The surface this nanobody covers is a patch of loops and helices, mixing aromatic, aliphatic and charged side chains, on a gamma-glutamylcyclotransferase AIG2-like domain-containing protein from Chloroflexota. The sequence shown may be a single domain of that protein.

Target: MADQLPVFIYGTLLRGEPYHDRLAAVAAEIQDAVMPGAVLHNLGPFPMLRPGTGRVVGELVWLHSEVDEMALAELDTIEGVRRALYHRERRPVLLTGCGPLLEAWVYVGSEAIAEQYPVIPNGDWRQR

Starting nanobody: QVQLQESGGGLVQAGGSLRLSCAASGTIANFDMVGWYRQAPGKERELVAGIFSNGKLAYADSVKSRFTISRDNAKNTVYLQMNSLKPEDTAVYYCAALKKTEPPIFYWGQGTQVTVSS

Residues are numbered sequentially along each chain, not by an antibody scheme. All structures and binding effects here come from computation, and none from measurement. Each design is compared with the parent sequence, meaning the best one so far. The first parent is the starting nanobody, which the model cannot place reliably on the target.

What does Phe52Ser do in the binder's CDR2, where the original ring has no dependable contacts to go by? Result: Predicted binding is reduced. The small, polar serine also leaves the placement uncertain, so there are no contacts to explain the drop.

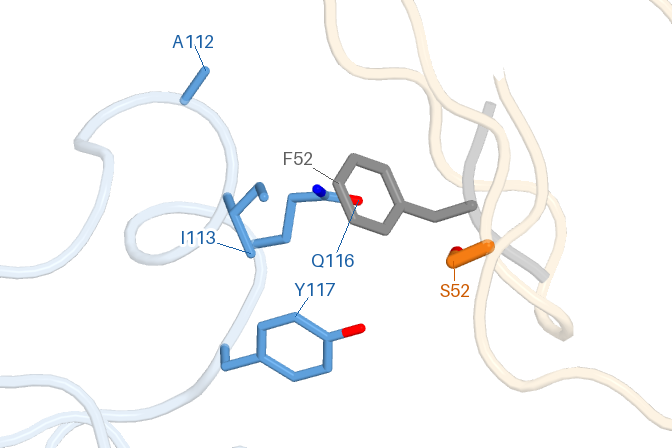
Phe52Ser near target Ala112, Ile113, Gln116 and Tyr117, with the old side chain gray, the new one orange and the target's residues blue. Throughout, dashed lines are the polar contacts of just the one model drawn; the discussion ignores those that don't recur across predictions.

How does Lys56Gly/Thr101Trp fare, removing a CDR2 side chain and enlarging one in CDR3, neither with a known partner? Result: The pair is predicted to be damaging. The binder still has no settled position, and the two effects cannot be separated.

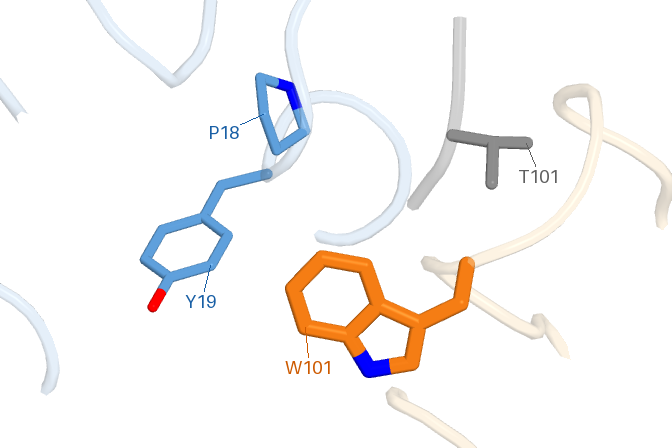
Thr101Trp near target Pro18 and Tyr19, with the old binder laid onto the new pose.

What about Phe52Trp/Pro103Thr, which puts a larger ring in CDR2 and replaces a rigid CDR3 proline, again without established contacts? Result: This is expected to be a weaker binder. Its placement remains doubtful, and either mutation could be responsible.

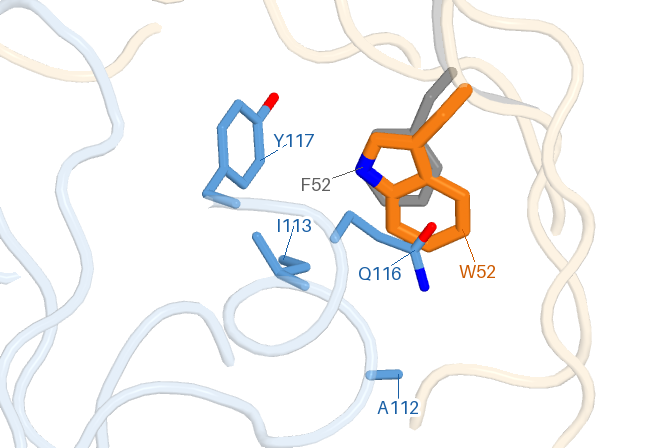
Phe52Trp beside target Ala112, Ile113, Gln116 and Tyr117.

The neighboring proline has no defined partner either, so what follows from Pro104Thr? Result: Predicted binding is reduced, with no trustworthy interface. Proline restricts the backbone, and a looser CDR3 is one possible cause.

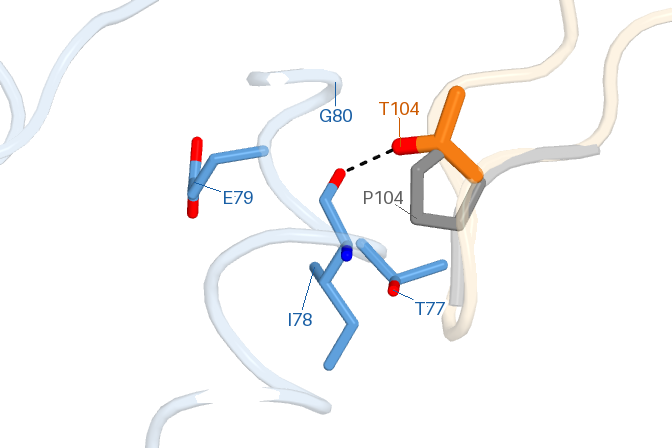
Pro104Thr near target Thr77, Ile78, Glu79 and Gly80, with the old binder laid onto the new pose.

How does Phe106Asn, a small amide replacing a CDR3 ring with as yet unknown contacts, affect the design? Result: The mutation is predicted to be damaging. Lost hydrophobic surface may matter, but the complex is too uncertain to show this.

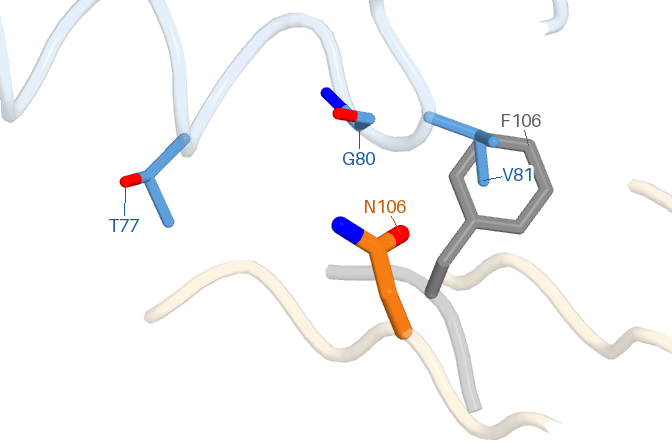
Phe106Asn near target Thr77, Gly80 and Val81, with the old binder laid onto the new pose.

What happens with Leu57Ile/Leu98Ile, which moves the side-chain branch toward the backbone at CDR2 and CDR3 positions lacking defined partners? Result: A weaker binder is expected, although the chemistry hardly changes. No dependable arrangement emerges to say why.

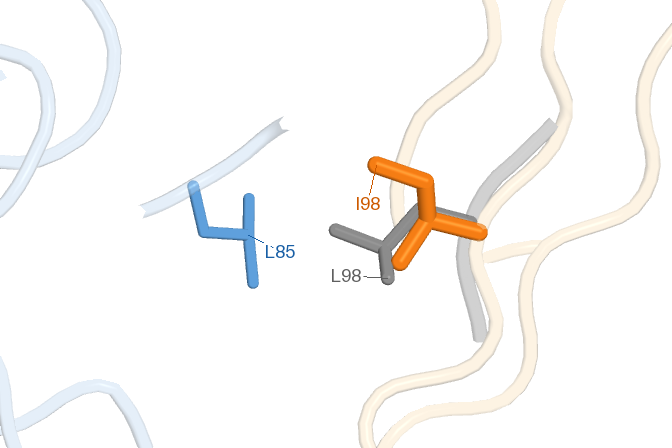
Leu98Ile beside target Leu85.

And Glu102Leu, which swaps a CDR3 acid with no established contacts for a hydrocarbon of similar size? Result: Predicted binding is greatly improved, and the nanobody now has a well-defined position. Leu102 rests against target Thr12, Pro18 and Tyr19. The proline and tyrosine rings offer nonpolar surface, and covering it probably helps anchor the loop. This design becomes the parent sequence.

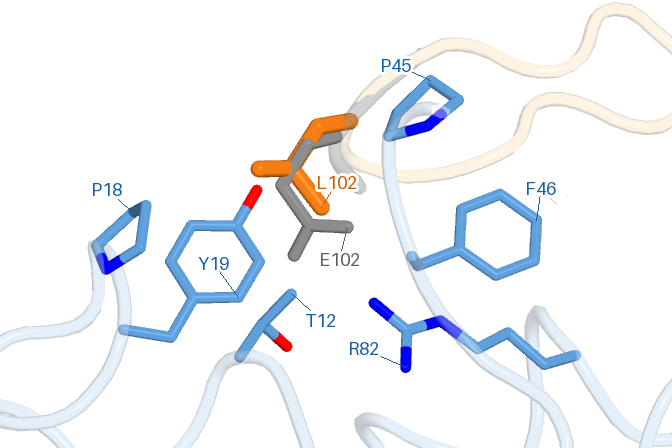
Glu102Leu among target Thr12, Pro18, Tyr19, Pro45, Phe46 and Arg82.

In this parent, binder Phe52 lies against target Ile113 and Gln116, so what does the hydroxyl added by Phe52Tyr do? Result: It is predicted to be severely damaging, and the binder can no longer be placed reliably. The hydroxyl may lack room or a hydrogen-bond partner against this helix.

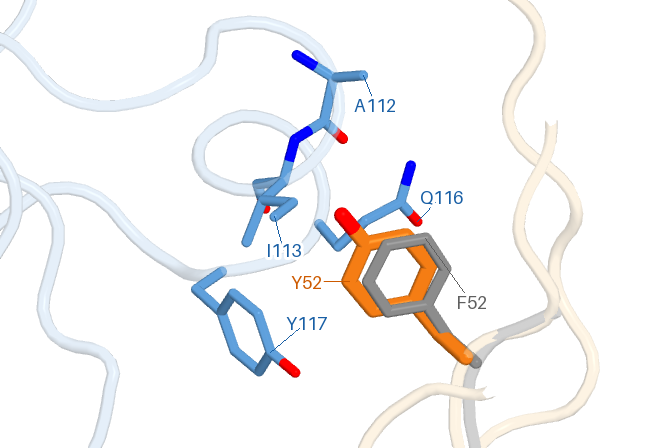
Phe52Tyr near target Ala112, Ile113, Gln116 and Tyr117, with the variant laid onto the earlier design's pose.

Binder Lys99 makes no lasting target contact, while Lys100 hydrogen-bonds to the backbone of target Leu43 and leans on Leu43 and Tyr117. What comes of Lys99Arg/Lys100Trp? Result: The pair is predicted to be advantageous. Trp100 meets target Leu43, Phe46, Leu85, Ile113 and Tyr117, and hydrogen-bonds to Tyr117. Elsewhere, binder Phe52 reaches target Tyr117 and binder Ala58 meets target Ala112. Broader hydrophobic contact is a plausible reason, though Arg99, which still has no steady partner, could contribute indirectly. Both mutations enter the parent sequence.

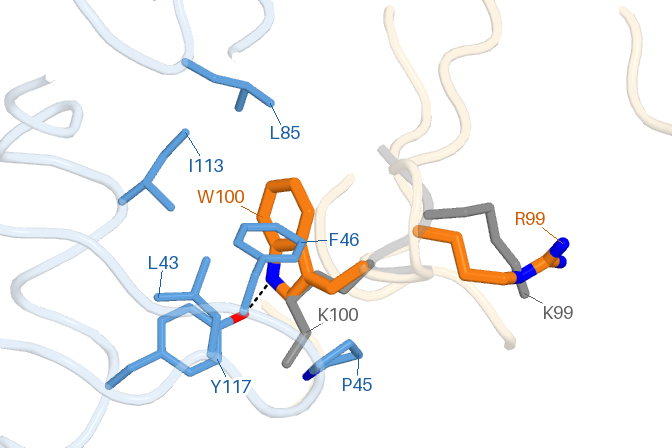
Lys99Arg/Lys100Trp with target Leu43, Pro45, Phe46, Leu85, Ile113 and Tyr117.

What is the effect of Ser53Asn, at a CDR2 position that does not steadily touch the target? Result: Predicted binding is reduced. Asn53 makes no lasting contact either, so the interface offers no explanation.

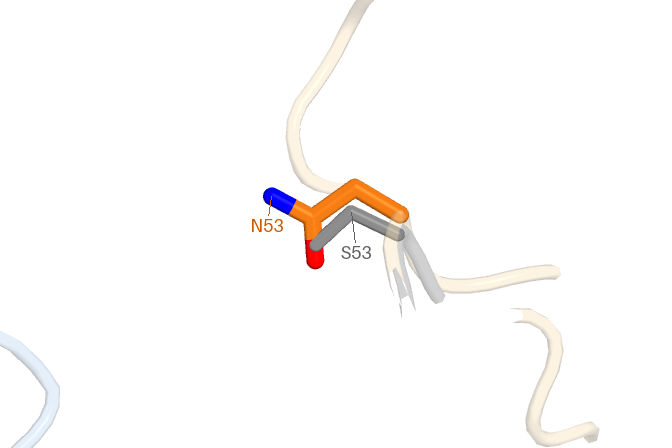
Ser53Asn, with no target residue close enough to be drawn.

Binder Phe52 now contacts target Ile113, Gln116 and Tyr117, and binder Lys56 just grazes Gln116. How does Phe52Tyr/Lys56Ser behave? Result: It is expected to be a much weaker binder, with no reliable placement. Tyr52 had a similar effect alone, making it the likelier cause, and Ser56 does not compensate.

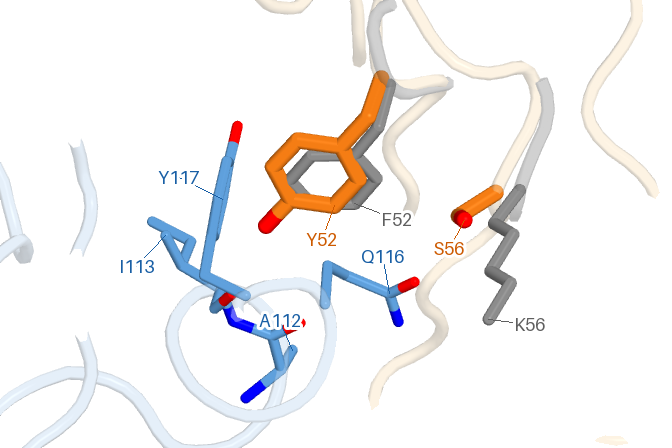
Phe52Tyr/Lys56Ser near target Ala112, Ile113, Gln116 and Tyr117, with the variant laid onto the earlier design's pose.

What does Leu102His do where the leucine meets target Thr12, Pro18 and Tyr19? Result: Predicted binding is sharply reduced, and the binder's position becomes uncertain. A flat, polar imidazole may fit this surface less well than a flexible, branched hydrocarbon.

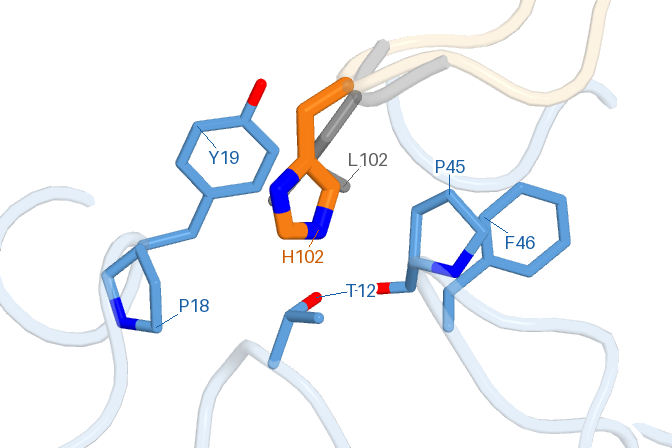
Leu102His beside target Thr12, Pro18, Tyr19, Pro45 and Phe46.

What of Trp100Ile/Leu102Glu, which changes both that leucine and the tryptophan lying among target Leu43, Phe46, Leu85, Ile113 and Tyr117? Result: The pair is predicted to be tolerated, with binding about unchanged, and the parent sequence stays. Ile100 touches target Leu43, Pro45, Phe46 and Tyr117. Glu102 lies against target Tyr19, makes a backbone hydrogen bond with it and forms a salt bridge to target Arg82. Binder Tyr37 hydrogen-bonds to the backbone of target Ala84, binder Pro104 meets Arg82, and binder Phe106 shifts from Arg83 to Ala84. In this setting position 102 can carry an acid, perhaps because the salt bridge offsets lost nonpolar contact.

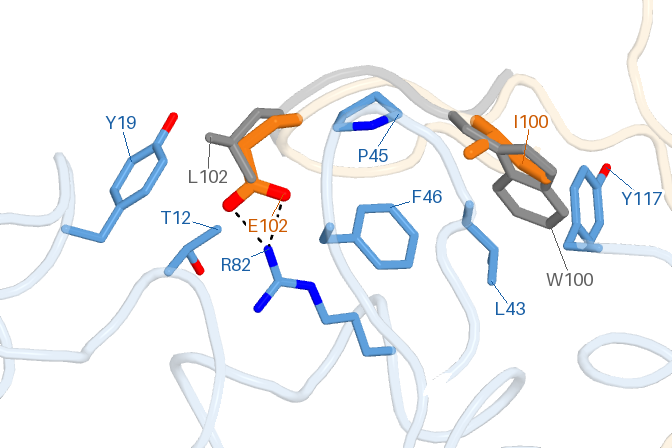
Trp100Ile/Leu102Glu with target Thr12, Tyr19, Leu43, Pro45, Phe46, Arg82 and Tyr117.

How does Ser53Asn/Trp100Ile compare, replacing the same tryptophan along with the serine that has no steady partner? Result: This is expected to be a stronger binder. Ile100 contacts target Leu43, Pro45, Phe46 and Tyr117, giving up Leu85, Ile113 and the hydrogen bond, while Asn53 stays out of steady contact. Because Ser53Asn alone was unfavorable, the gain points to isoleucine, whose compact shape may sit better beside Pro45 and Phe46. Both mutations are carried into the parent sequence.

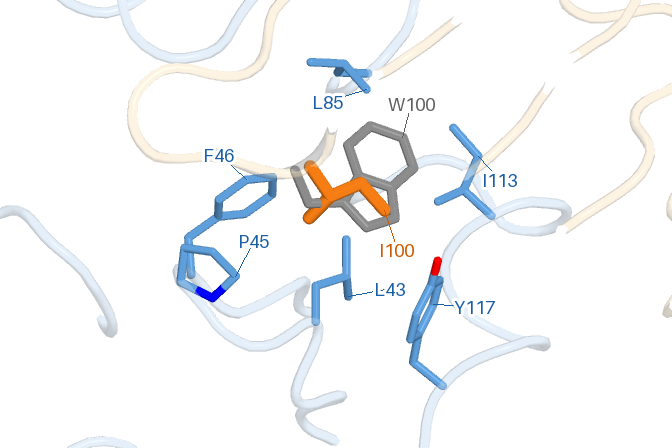
Trp100Ile among target Leu43, Pro45, Phe46, Leu85, Ile113 and Tyr117.

Binder Asn54 only brushes target Gln116, and Ile100 holds the contacts just described. What does Asn54Phe/Ile100Lys do? Result: The combination is predicted to be strongly damaging. Phe54 finds no steady partner. Lys100 keeps the isoleucine's neighbors and regains the hydrogen bond to the Leu43 backbone. Binder Leu98 settles against target Leu85, while binder Phe52 loses target Tyr117. Placing a charge among hydrophobic residues may be costly, but Phe54 could share the blame.

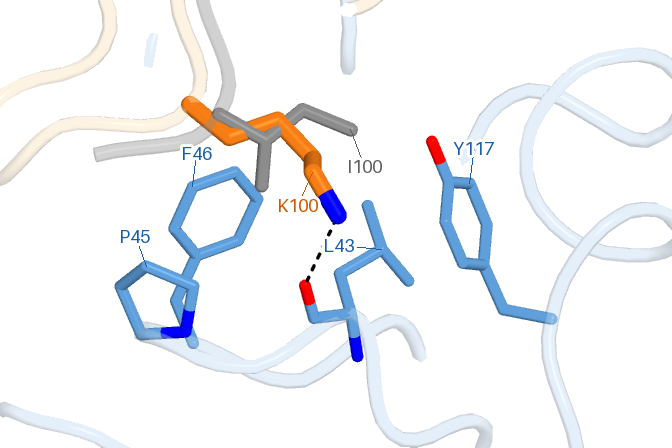
Ile100Lys beside target Leu43, Pro45, Phe46 and Tyr117.

What happens with Leu98Arg/Ile100Leu, which reshapes that isoleucine and adds charge where binder Leu98 lightly touches target Leu85 and Ile113? Result: Predicted binding is greatly reduced, and no dependable complex remains. Arginine may be poorly suited to those aliphatic neighbors, or the branching at position 100 may matter. This design cannot distinguish the two.

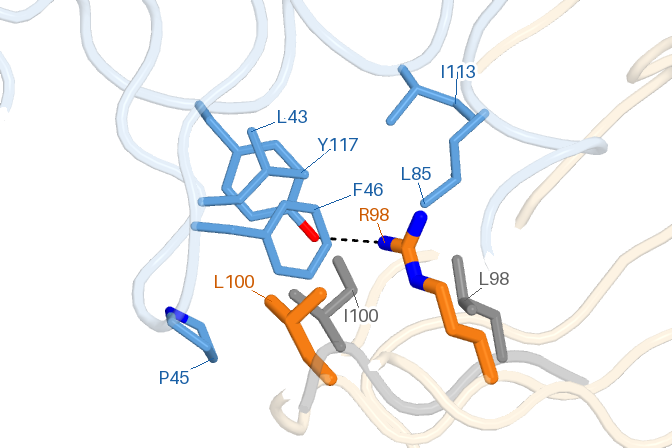
Leu98Arg/Ile100Leu with target Leu43, Pro45, Phe46, Leu85, Ile113 and Tyr117.

At the rim, binder Asp32 in CDR1 skims target Tyr117, and binder Asn54 skims target Gln116. How does Asp32Gly/Asn54Asp fare? Result: A weaker binder is expected. Gly32 still grazes Tyr117, Asp54 has no lasting contact, and binder Leu102 loses a contact it has in the parent with target Phe46. That indirect loss suggests a shift in how the loops sit, which cannot be assigned to either mutation.

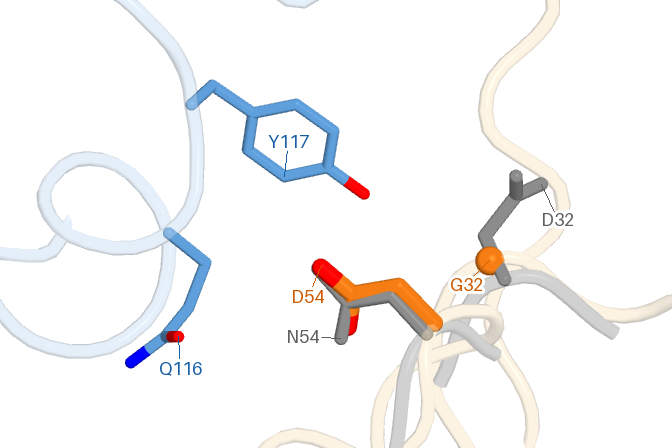
Asp32Gly/Asn54Asp near target Gln116 and Tyr117.

Binder Thr101 makes glancing contact with target Pro45 and Phe46, while Leu102 lies against Thr12, Pro18, Tyr19 and Phe46. What follows from Thr101Phe/Leu102Phe? Result: The pair is predicted to be severely damaging, leaving the binder without a reliable position. Adjacent rings may be too bulky here despite being hydrophobic, although neither is tested alone.

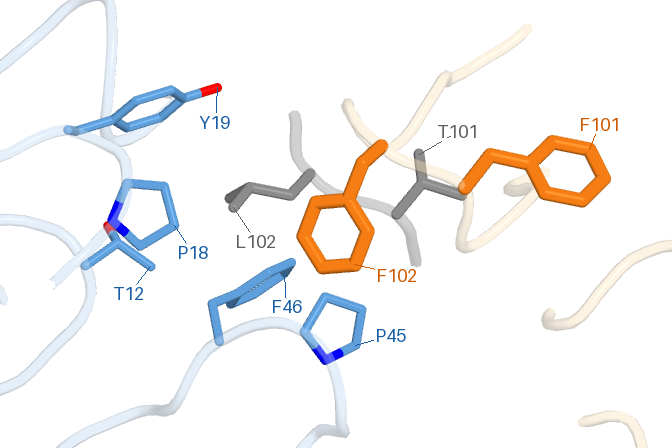
Thr101Phe/Leu102Phe near target Thr12, Pro18, Tyr19, Pro45 and Phe46, with the variant laid onto the earlier design's pose.

The best design overall is Ser53Asn/Lys99Arg/Lys100Ile/Glu102Leu. It is expected to be a much stronger binder than the starting nanobody, and its interface is modelled with confidence.

Final nanobody: QVQLQESGGGLVQAGGSLRLSCAASGTIANFDMVGWYRQAPGKERELVAGIFNNGKLAYADSVKSRFTISRDNAKNTVYLQMNSLKPEDTAVYYCAALRITLPPIFYWGQGTQVTVSS

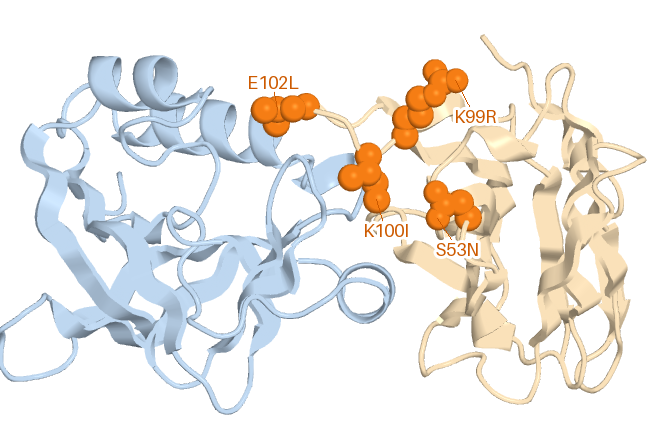
The whole final complex, with the target pale blue, the binder pale orange and the side chains that differ from the start as orange spheres.

For this target, the predictions favor a largely hydrophobic interface led by CDR3, with side chains of the right shape. Binder position 100 does best with isoleucine against target Leu43, Pro45, Phe46 and Tyr117, ahead of the larger tryptophan. Position 102 favors leucine against target Thr12, Pro18, Tyr19 and Phe46. Glutamate is workable there alongside Ile100, pairing with target Arg82, but that design does not surpass its parent.

In CDR2, position 52 favors phenylalanine against target Ile113, Gln116 and Tyr117, with binder Ala58 beside target Ala112. Binder Pro104 covers target Phe46 and Leu85, binder Phe106 covers Arg83 and Leu85, and framework Trp108 also rests on Arg83, so these rings look worth keeping. Binder Asp61 sits near the like-charged target Glu111, a possible repulsion that remains untested. Asn53 and Arg99 are carried along without evidence that they help.

The predictions argue against tyrosine or serine at 52, histidine at 102, threonine at 104 and asparagine at 106. With less certainty, since the evidence comes from paired mutations, they also discourage positive charge at 98 or 100 and aromatic rings at both 101 and 102.